How can a nanobody grip a surface where greasy side chains lie among charged ones? It has to cover the nonpolar groups without leaving a charge buried and unpaired. That is the problem posed by this site on an immunity MXAN-0049 protein domain-containing protein from Gammaproteobacteria. Nothing here is measured: the structures and binding effects are all computed.

Target sequence: MPQNEYYIIERDDNDNYPLFAWDEPSGNFGLGRPIEIQGAVRLCLREPISPNFEWADFHKLPAPVFSQRIANMLTQMDIYGVQLVPAKVRNTKEAPSVEPHDYWFMHVWNRISCLDKELSKLDIGKKGRIWGIKKLVLDDEKLEQIELPERLIFNVAESTRILLIHESIKEAIMSVNPAGCRFFRVSEWNDDATFS

Starting nanobody: QVQLQESGGGLVQPGGSLRLSCAASGSGIIFRILGWYRQAPGKQRELVAAIYYSGRPDYADSVKGRFTISRDNAKNTVYLQMNSLKPEDTAVYYCTAIVFTNTDLYWGQGTQVTVSS

Here is the predicted structure of the unmutated complex.
């Protein structure tokens, strides 16, 4: 069953890993298509910032942002539907002359319609928008219609905040022993994992 | 959309107490972090206190031990109990929120706190 091969990456709930935020207008990353890369995006640390904070290898928001170690791995794999964009992350508590930290912003434009609406347990609003997911089930028949190289990383078209990562990519990321991320198998994930 | 409504500001004598409240609302929105910033005349806005969904607080050094932040997740309301107030605590206090789906910082309209004899 292909859905058993997929994971969702979540941030590690550690006060020493502050949130990343946009330090500029966010641009056109939400349109589900490739972009022309015209330099680094600017991000910053969102308060609160622990005096003992650490530069983690992964941040989930505002989009998946990876350290150079992870980005090197992902670049070598030439993953379909993904663009790695340079990111500069500044600590807003430091003087402007301090150089920002180098990261890589992952733009995911690959979107696959693979939600099983009958077997999933969803909170749906009046306009049909999915507000919450208590149980996520994927449609294995739809996944099988797509060759593996084209479904290594993608957003679920029916709820694009859900990023699915194939186990081969999860294993590659974990091979560098990263700080700041947790992986959940689809069968073990729901919105509570995001809150923890 | 996210809406933040502060209450509880006012005039108080040094050594006195105030309790600020902020109701956060938004259809289908879960608030990761609720908090308070303040801006004194001629100064930059600064974080005073923040509280995670779990109830874990974080305080600026200048208020630690005097201020207590708390939240009621059922009501999406954050409170700031301010004790042993000093003239340097005089500022406009802003309720803030960060939601789970992004890291944008949302702001209330602000409430004035004045500590003066």
């Amino acid at each position: 069953m292909p859905q058993n091969e997929y994971y969702i990456i979540e941030r590690d709930d550690n006060d020493n890993y502050p949130l990343f935020a946009w330090d500029e207008p966010s641009g056109n990353f939400g349109l589900g298509r490739p972009i022309e890369i015209q330099g680094a995006v600017r991000l910053c640390l969102r308060e609160p910032i622990s005096p003992n904070f650490e530069w983690a290898d992964f941040h989930k928001l505002p989009a998946p942002v990876f350290s150079q170690r992870i980005a090197n791995m992902l670049t070598q794999m030439d993953i379909y539907g993904v663009q790695l964009v340079p990111a500069k992350v500044r600590n807003t508590k430091e003087a402007p002359s301090v150089e920002p930290h180098d990261y890589w912003f992952m733009h995911v434009w690959n979107r696959i319609s693979c939600l099983d609406k009958e077997l999933s347990k969803l909170d749906i609003g009046k306009k049909g928008r999915i507000w919450g997911i208590k149980k996520l089930v994927l449609d294995d028949e739809k996944l099988e219609q797509i060759e593996l190289p084209e479904r290594l990383i993608f957003n679920v078209a029916e709820s694009t905040r859900i990023l699915l990562i194939h186990e081969s990519i999860k294993e590659a990321i974990m091979s560098v022993n990263p700080a700041g991320c947790r992986f959940f198998r689809v069968s073990e994930w729901n919105d509570d994992a995001t809150f923890s | 959309q996210v809406q933040l409504q502060e209450s509880g500001g006012g005039l108080v004598q040094p050594g006195g107490s105030l309790r600020l409240s902020c109701a956060a609302s938004g259809s289908g929105i879960i608030f990761r972090i609720l908090g308070w910033y303040r801006q004194a005349p001629g100064k930059q806005r600064e974080l005073v206190a923040a509280i995670y969904y779990s109830g874990r607080p974080d305080y600026a050094d200048s208020v630690k031990g005097r201020f207590t932040i708390s939240r009621d997740n059922a009501k999406n309301t954050v409170y700031l109990q301010m004790n042993s107030l000093k003239p340097e605590d005089t500022a406009v206090y802003y309720c803030t929120a960060i939601v789970f789906t992004n890291t944008d910082l949302y702001w209330g309209q602000g409430t004035q706190v004045t500590v003066s004899s």

Residues are numbered sequentially along each chain, not by an antibody scheme. Changes are always in the binder, mostly or wholly within its binding loops, CDR1 to CDR3. Each mutant is made from and compared with the reference, the best design so far, which is initially the starting nanobody.

## Mutant 1

In CDR3, Phe100 rests against target Thr194 and Phe195, while Leu105 grazes target Arg46. What does Phe100→Tyr/Leu105→Ala do?

Prediction: The mutant comes out far behind, with no reliable binding pose. The added hydroxyl may suit a nonpolar contact poorly, or alanine may leave a gap, but the two effects cannot be separated.

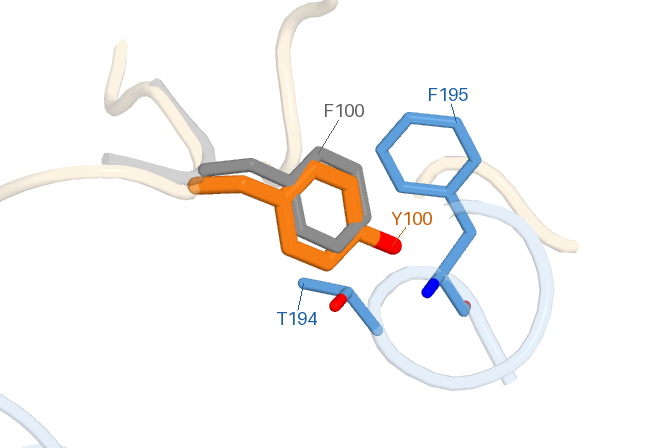
Phe100→Tyr overlaid on the reference pose near target Thr194 and Phe195, with the old side chain gray, the new one orange and target residues blue. Throughout, dashed lines are the polar contacts of just the one model drawn; the discussion ignores those that don't recur across predictions.

## Mutant 2

Ser27 in CDR1 brushes target Trp131, and Asn102 in CDR3 brushes target Leu61. How does Ser27→Phe/Asn102→Ala fare?

Prediction: The calculation strongly disfavors it and settles on no dependable pose. Such light contacts do not explain so large a loss.

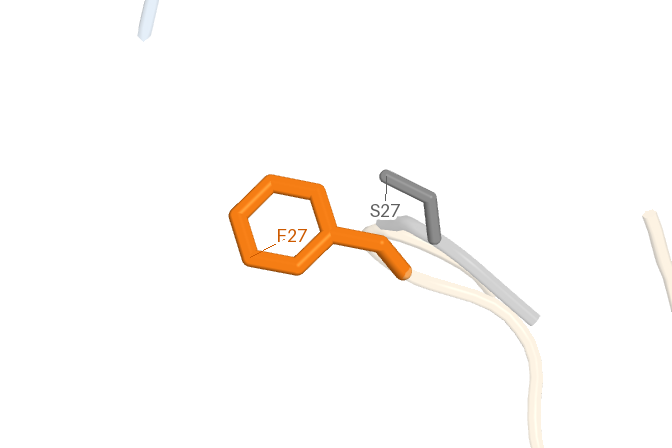
Ser27→Phe overlaid on the reference pose, with no target residue near enough to draw.

## Mutant 3

Arg32 in CDR1 touches target Leu19 and lies near the like charge of target Arg11. Thr103 in CDR3 nestles among target Leu19, Phe20, Ala21 and Leu61, hydrogen bonding to the Phe20 backbone and, through its own backbone, to Arg46. What follows from Arg32→Glu/Thr103→Ile?

Prediction: This is a much poorer predicted binder, and its placement is uncertain. Glutamate should remove the repulsion, but isoleucine has no hydroxyl to offer the target backbone. That loss is a plausible cause, though it is not tested alone.

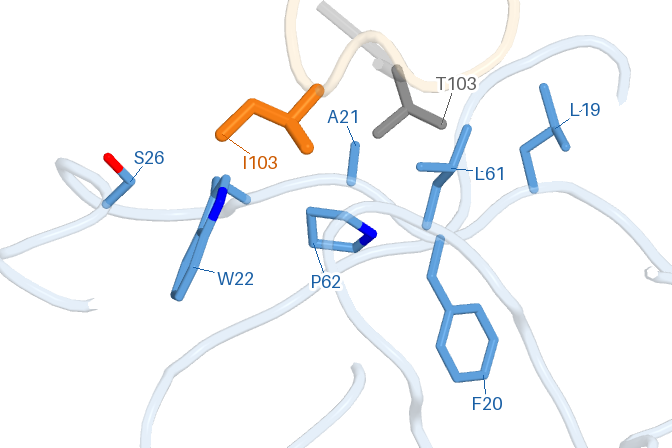
Thr103→Ile overlaid on the reference pose among target residues including Leu19, Phe20, Ala21 and Leu61.

## Mutant 4

Asp58 in CDR2 lies against target Pro48, while Ile29 in CDR1 and Val99 in CDR3 have no lasting target contact. Where does Ile29→Leu/Asp58→Tyr/Val99→Pro land?

Prediction: It comes out ahead and becomes the reference, carrying all three changes forward. Tyr58 keeps the Pro48 contact, Leu29 and Pro99 make no steady contact, and binder Phe100 slips off target Thr194. An aromatic face probably suits a proline ring better than a carboxylate does, but the other changes could contribute through loop shape.

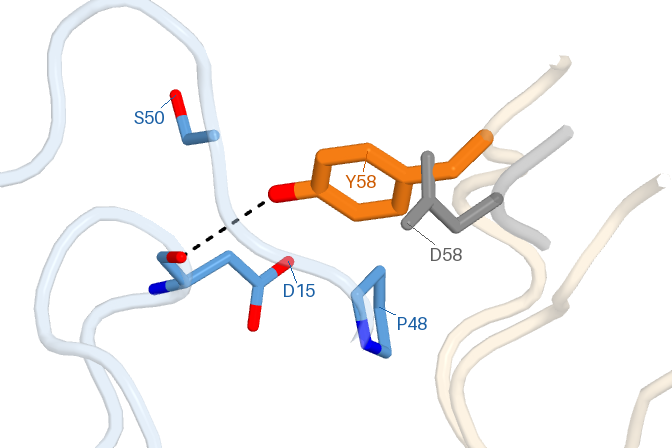
Asp58→Tyr beside target Asp15, Pro48 and Ser50.

## Mutant 5

In CDR3, Thr103 hydrogen bonds to target Phe20 and Arg46, Asp104 skims that arginine, and Leu105 leans on it. What is the effect of Thr103→Glu/Asp104→Ser/Leu105→Lys?

Prediction: The combination is computed to be very unfavorable, and no trustworthy pose emerges. Glutamate would put a charge in largely nonpolar surroundings and, like isoleucine, lacks threonine's hydroxyl. Lysine might also repel target Arg46.

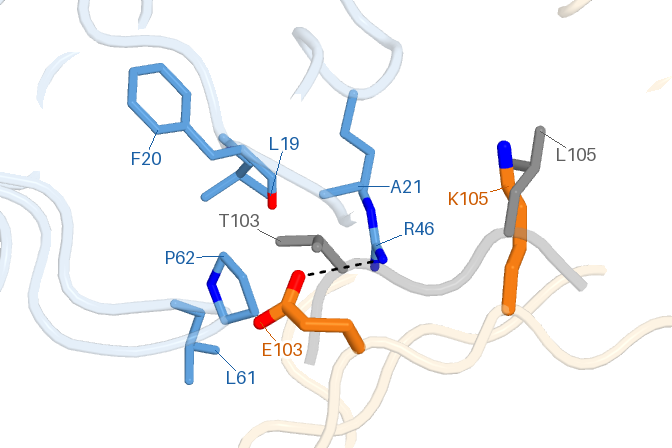
Thr103→Glu/Leu105→Lys near target Leu19, Phe20, Arg46 and Leu61.

## Mutant 6

Ile98 in CDR3 sits against target Leu19 and Arg46, and Leu105 shares the Arg46 contact. How does Ile98→Asn/Leu105→Trp compare?

Prediction: It falls far behind in the prediction, without a credible pose. Asparagine is a polar replacement at a greasy contact, and tryptophan may be too bulky. Either could be responsible.

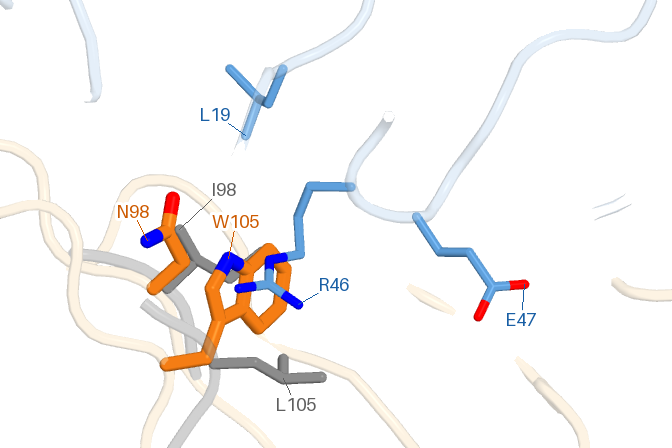
Ile98→Asn/Leu105→Trp overlaid on the reference pose near target Leu19, Arg46 and Glu47.

## Mutant 7

Arg32 lies by target Arg11 and Leu19. In CDR2, Ala50 touches target Pro48, and Arg56 forms a salt bridge with target Asp15. What happens with Arg32→Met/Ala50→Tyr/Arg56→Tyr?

Prediction: The mutant is heavily disfavored by the calculation, which cannot place it with confidence. Tyr56 cannot form the salt bridge, and Tyr50 may crowd Pro48. Any benefit from a neutral residue 32 could be masked.

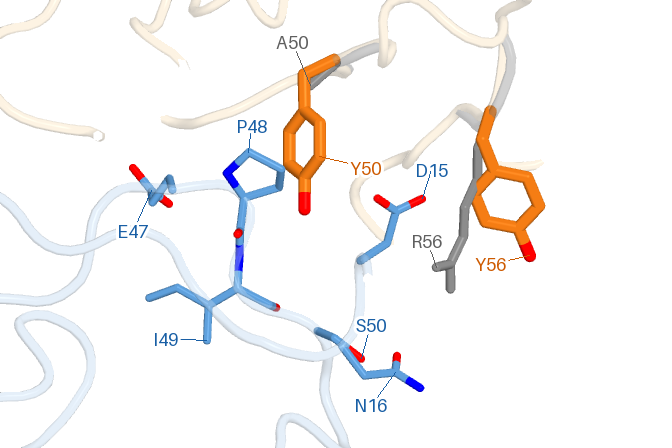
Ala50→Tyr/Arg56→Tyr overlaid on the reference pose near target Asp15, Glu47 and Pro48.

## Mutant 8

Arg32 and Ile98 both contact target Leu19, with Ile98 also reaching Arg46. Tyr52 in CDR2 spans target Asp15 and Pro48. What does Arg32→Leu/Tyr52→Gly/Ile98→Tyr yield?

Prediction: The result is a far poorer predicted binder with no well-defined pose. Glycine removes a ring from beside Pro48, while tyrosine, like asparagine, may not reproduce isoleucine's compact nonpolar fit.

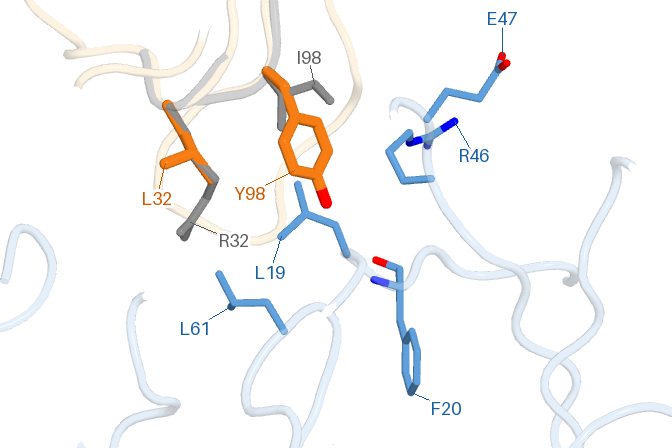
Arg32→Leu/Ile98→Tyr overlaid on the reference pose near target Leu19, Arg46 and Leu61.

## Mutant 9

Ile30 in CDR1 rests on target Phe195, and Arg56 pairs with target Asp15. How does Ile30→Arg/Arg56→Lys fare?

Prediction: The calculation favors this mutant, and both changes pass into the new reference. Arg30 keeps the Phe195 contact and adds a salt bridge to target Asp192. Lys56 still touches Asp15 but trades the salt bridge for a hydrogen bond to target Asn16, while binder Thr103 loses some packing against target Leu19 and Phe20. Positive side chains near these acidic residues plausibly help, though neither change can be credited alone.

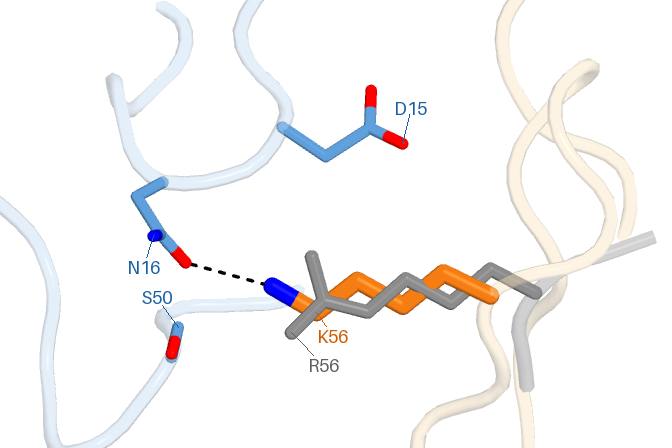
Arg56→Lys beside target Asp15, Asn16 and Ser50.

## Mutant 10

Arg32 still sits by target Arg11 and Leu19, and Ala50 by target Pro48. What comes of Arg32→Ile/Ala50→Phe?

Prediction: The pair is computed to be highly unfavorable. Ile32 retains Leu19 and Phe50 touches Pro48, but their surroundings rearrange. Binder Tyr37 and Leu47, both in the framework, lose their hydrogen bond and packing, respectively, with target Glu47. Binder Tyr52 leaves Pro48 and bonds to the target's Asp15 backbone, and binder Tyr58 gains target Ser50 and Pro51. A large ring at position 50 may wedge this region apart, which would also fit the tyrosine result.

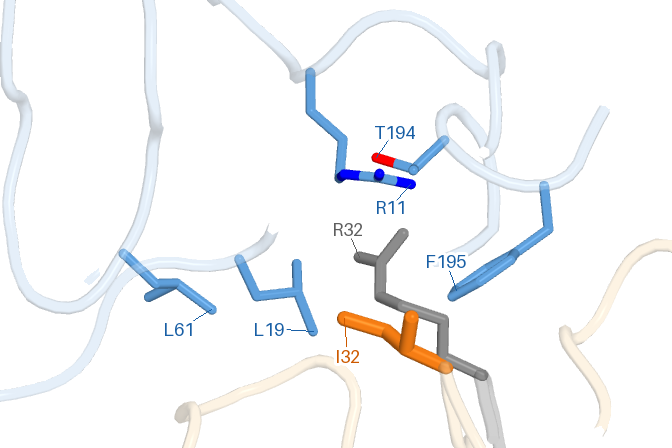
Arg32→Ile near target Arg11, Leu19 and Phe195.

## Mutant 11

With Arg32 beside target Arg11 and Leu19, and Tyr52 against target Asp15 and Pro48, what does Arg32→Tyr/Tyr52→Lys do?

Prediction: It comes out well behind, by a large margin, and its pose is unresolved. Lysine could in principle pair with Asp15, but like glycine it offers Pro48 no ring. Tyrosine's bulk at position 32 may also matter.

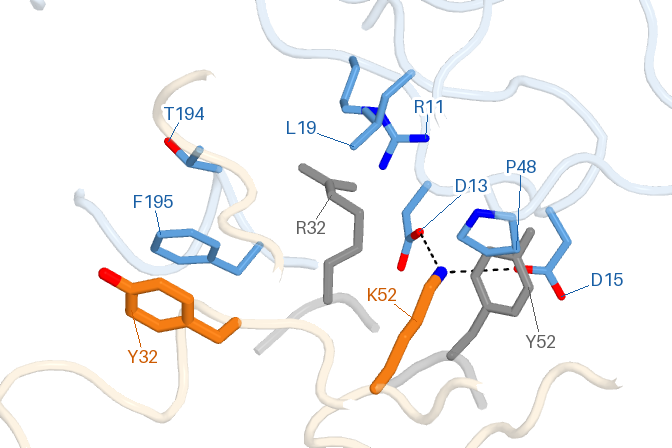
Arg32→Tyr/Tyr52→Lys near target Arg11, Asp15, Leu19 and Pro48.

## Mutant 12

Arg30 touches target Phe195 and forms a salt bridge with target Asp192, while Arg32 remains by target Arg11 and Leu19. Where does Arg30→Gly/Arg32→Gln land?

Prediction: This is a better predicted binder and takes over as the reference with both changes. Gly30 has no stable contact, but neighboring Leu29 now meets target Asp191 and Phe195. Gln32 keeps Leu19 without the like-charge pairing. Binder Tyr37 gains packing on target Glu47, and binder Ser54 loses a hydrogen bond to target Asp15.

Glycine may let CDR1 settle differently while glutamine relieves repulsion. The other replacements of Arg32 also removed its charge, but each came with a potentially damaging change elsewhere, so glutamine's own merit is unproven.

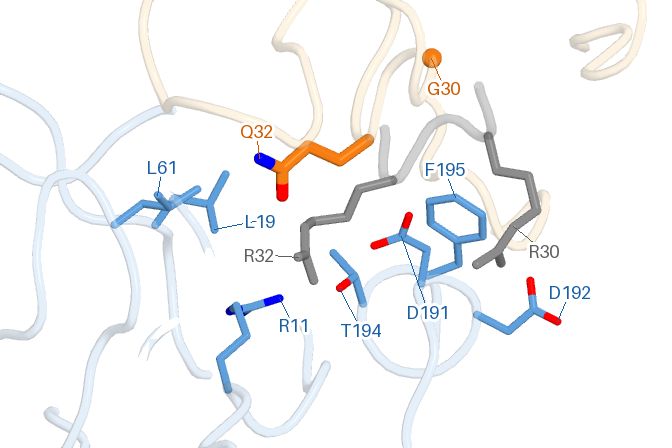
Arg30→Gly/Arg32→Gln near target Arg11, Leu19, Asp192 and Phe195.

## Mutant 13

Phe100 covers target Thr194 and Phe195, and Asn102 just reaches target Leu61. What is the effect of Phe100→Ala/Asn102→Leu?

Prediction: The calculation disfavors it by a wide margin. Ala100 keeps only Phe195, and Leu102 merely grazes target Leu61 and Arg161. Binder Gly30, Gln32 and Thr101 gain contacts, but Leu29 loses target Phe195 and Thr103 loses target Leu19. Together with the tyrosine mutant, this suggests that position 100 suits a large, wholly nonpolar ring, although neither mutant isolates it.

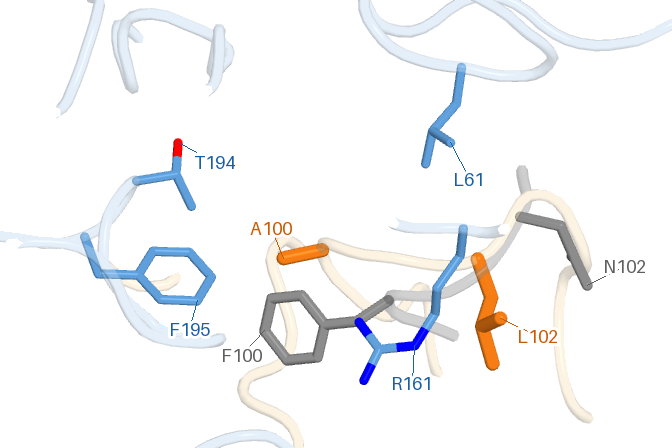
Phe100→Ala/Asn102→Leu near target Leu61, Arg161, Thr194 and Phe195.

## Mutant 14

Gly28 in CDR1 skims target Trp131, and Tyr53 in CDR2 lies against target Phe195. How does Gly28→Asn/Tyr53→Asp compare?

Prediction: It is a much poorer predicted binder, and the pose moves. Asn28 still only skims Trp131, while Asp53 makes no lasting contact. Binder Leu29 also loses Phe195, and Phe100 loses target Thr194. Replacing a ring with a short acid probably loosens the cluster around Phe195, though losing glycine's flexibility could contribute.

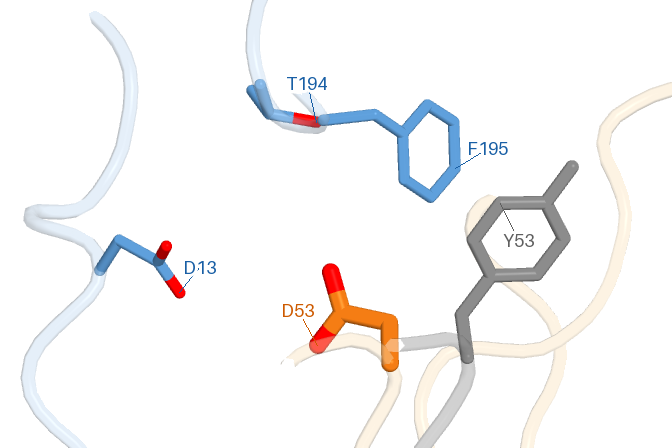
Tyr53→Asp near target Asp13, Thr194 and Phe195.

## Mutant 15

Leu29 contacts target Asp191 and Phe195, while Thr101 in CDR3 brushes target Leu61. What follows from Leu29→Asn/Thr101→Ile?

Prediction: The mutant comes out behind, so the reference stands. Asn29 hydrogen bonds to the target's Trp131 backbone instead, and Ile101 still only brushes Leu61. Binder Tyr52, Tyr53 and Phe100 lose target Asp15, Phe195 and Thr194, respectively. The new hydrogen bond apparently does not repay the lost packing.

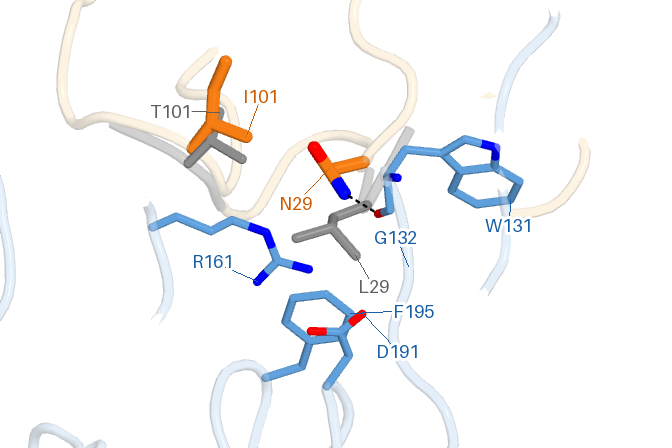
Leu29→Asn/Thr101→Ile near target Trp131, Arg161, Asp191 and Phe195.

## The resulting design

The best design is mutant 12, which differs from the start by Ile29→Leu/Ile30→Gly/Arg32→Gln/Arg56→Lys/Asp58→Tyr/Val99→Pro. It is a far better predicted binder than the starting nanobody, and its interface is modelled with confidence.

Final nanobody: QVQLQESGGGLVQPGGSLRLSCAASGSGLGFQILGWYRQAPGKQRELVAAIYYSGKPYYADSVKGRFTISRDNAKNTVYLQMNSLKPEDTAVYYCTAIPFTNTDLYWGQGTQVTVSS

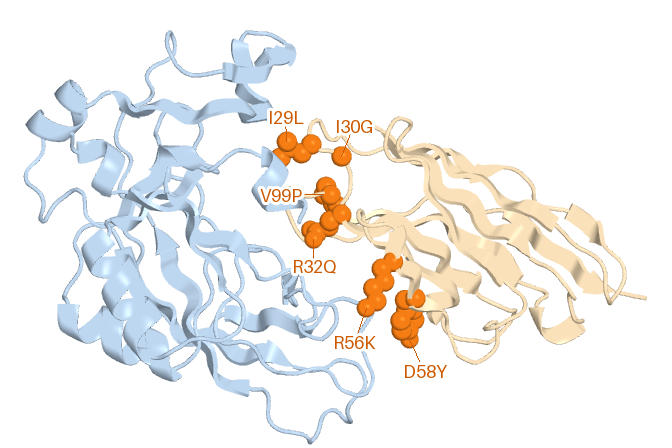
The whole final complex, with the target pale blue, the binder pale orange and side chains that differ from the start as orange spheres.

## What this target wants

The predictions favor nonpolar cover for two target landmarks. Phe195 is met by binder Leu29, Tyr53 and Phe100. Pro48 is met by the rings of binder Tyr52 and Tyr58, along with Leu47 and a small Ala50. Mid-sized aliphatic residues, binder Ile98 and Leu105, suit the patch formed by target Leu19 and Arg46.

Polar groups are favored where they have partners. Binder Thr103 combines a compact shape with a hydrogen bond to the target's Phe20 backbone, Tyr37 bonds to target Glu47, and Lys56 forms a salt bridge with target Asp15 in the final model. Neutral Gln32 near target Arg11 and flexible Gly30 complete the preferred arrangement.

Because every mutant combines changes, these preferences are inferences. On that basis, the predictions argue against bulk at binder position 50, removing the rings at 52, 53 or 100, replacing Thr103, and putting polar side chains at 29, 98 or 105.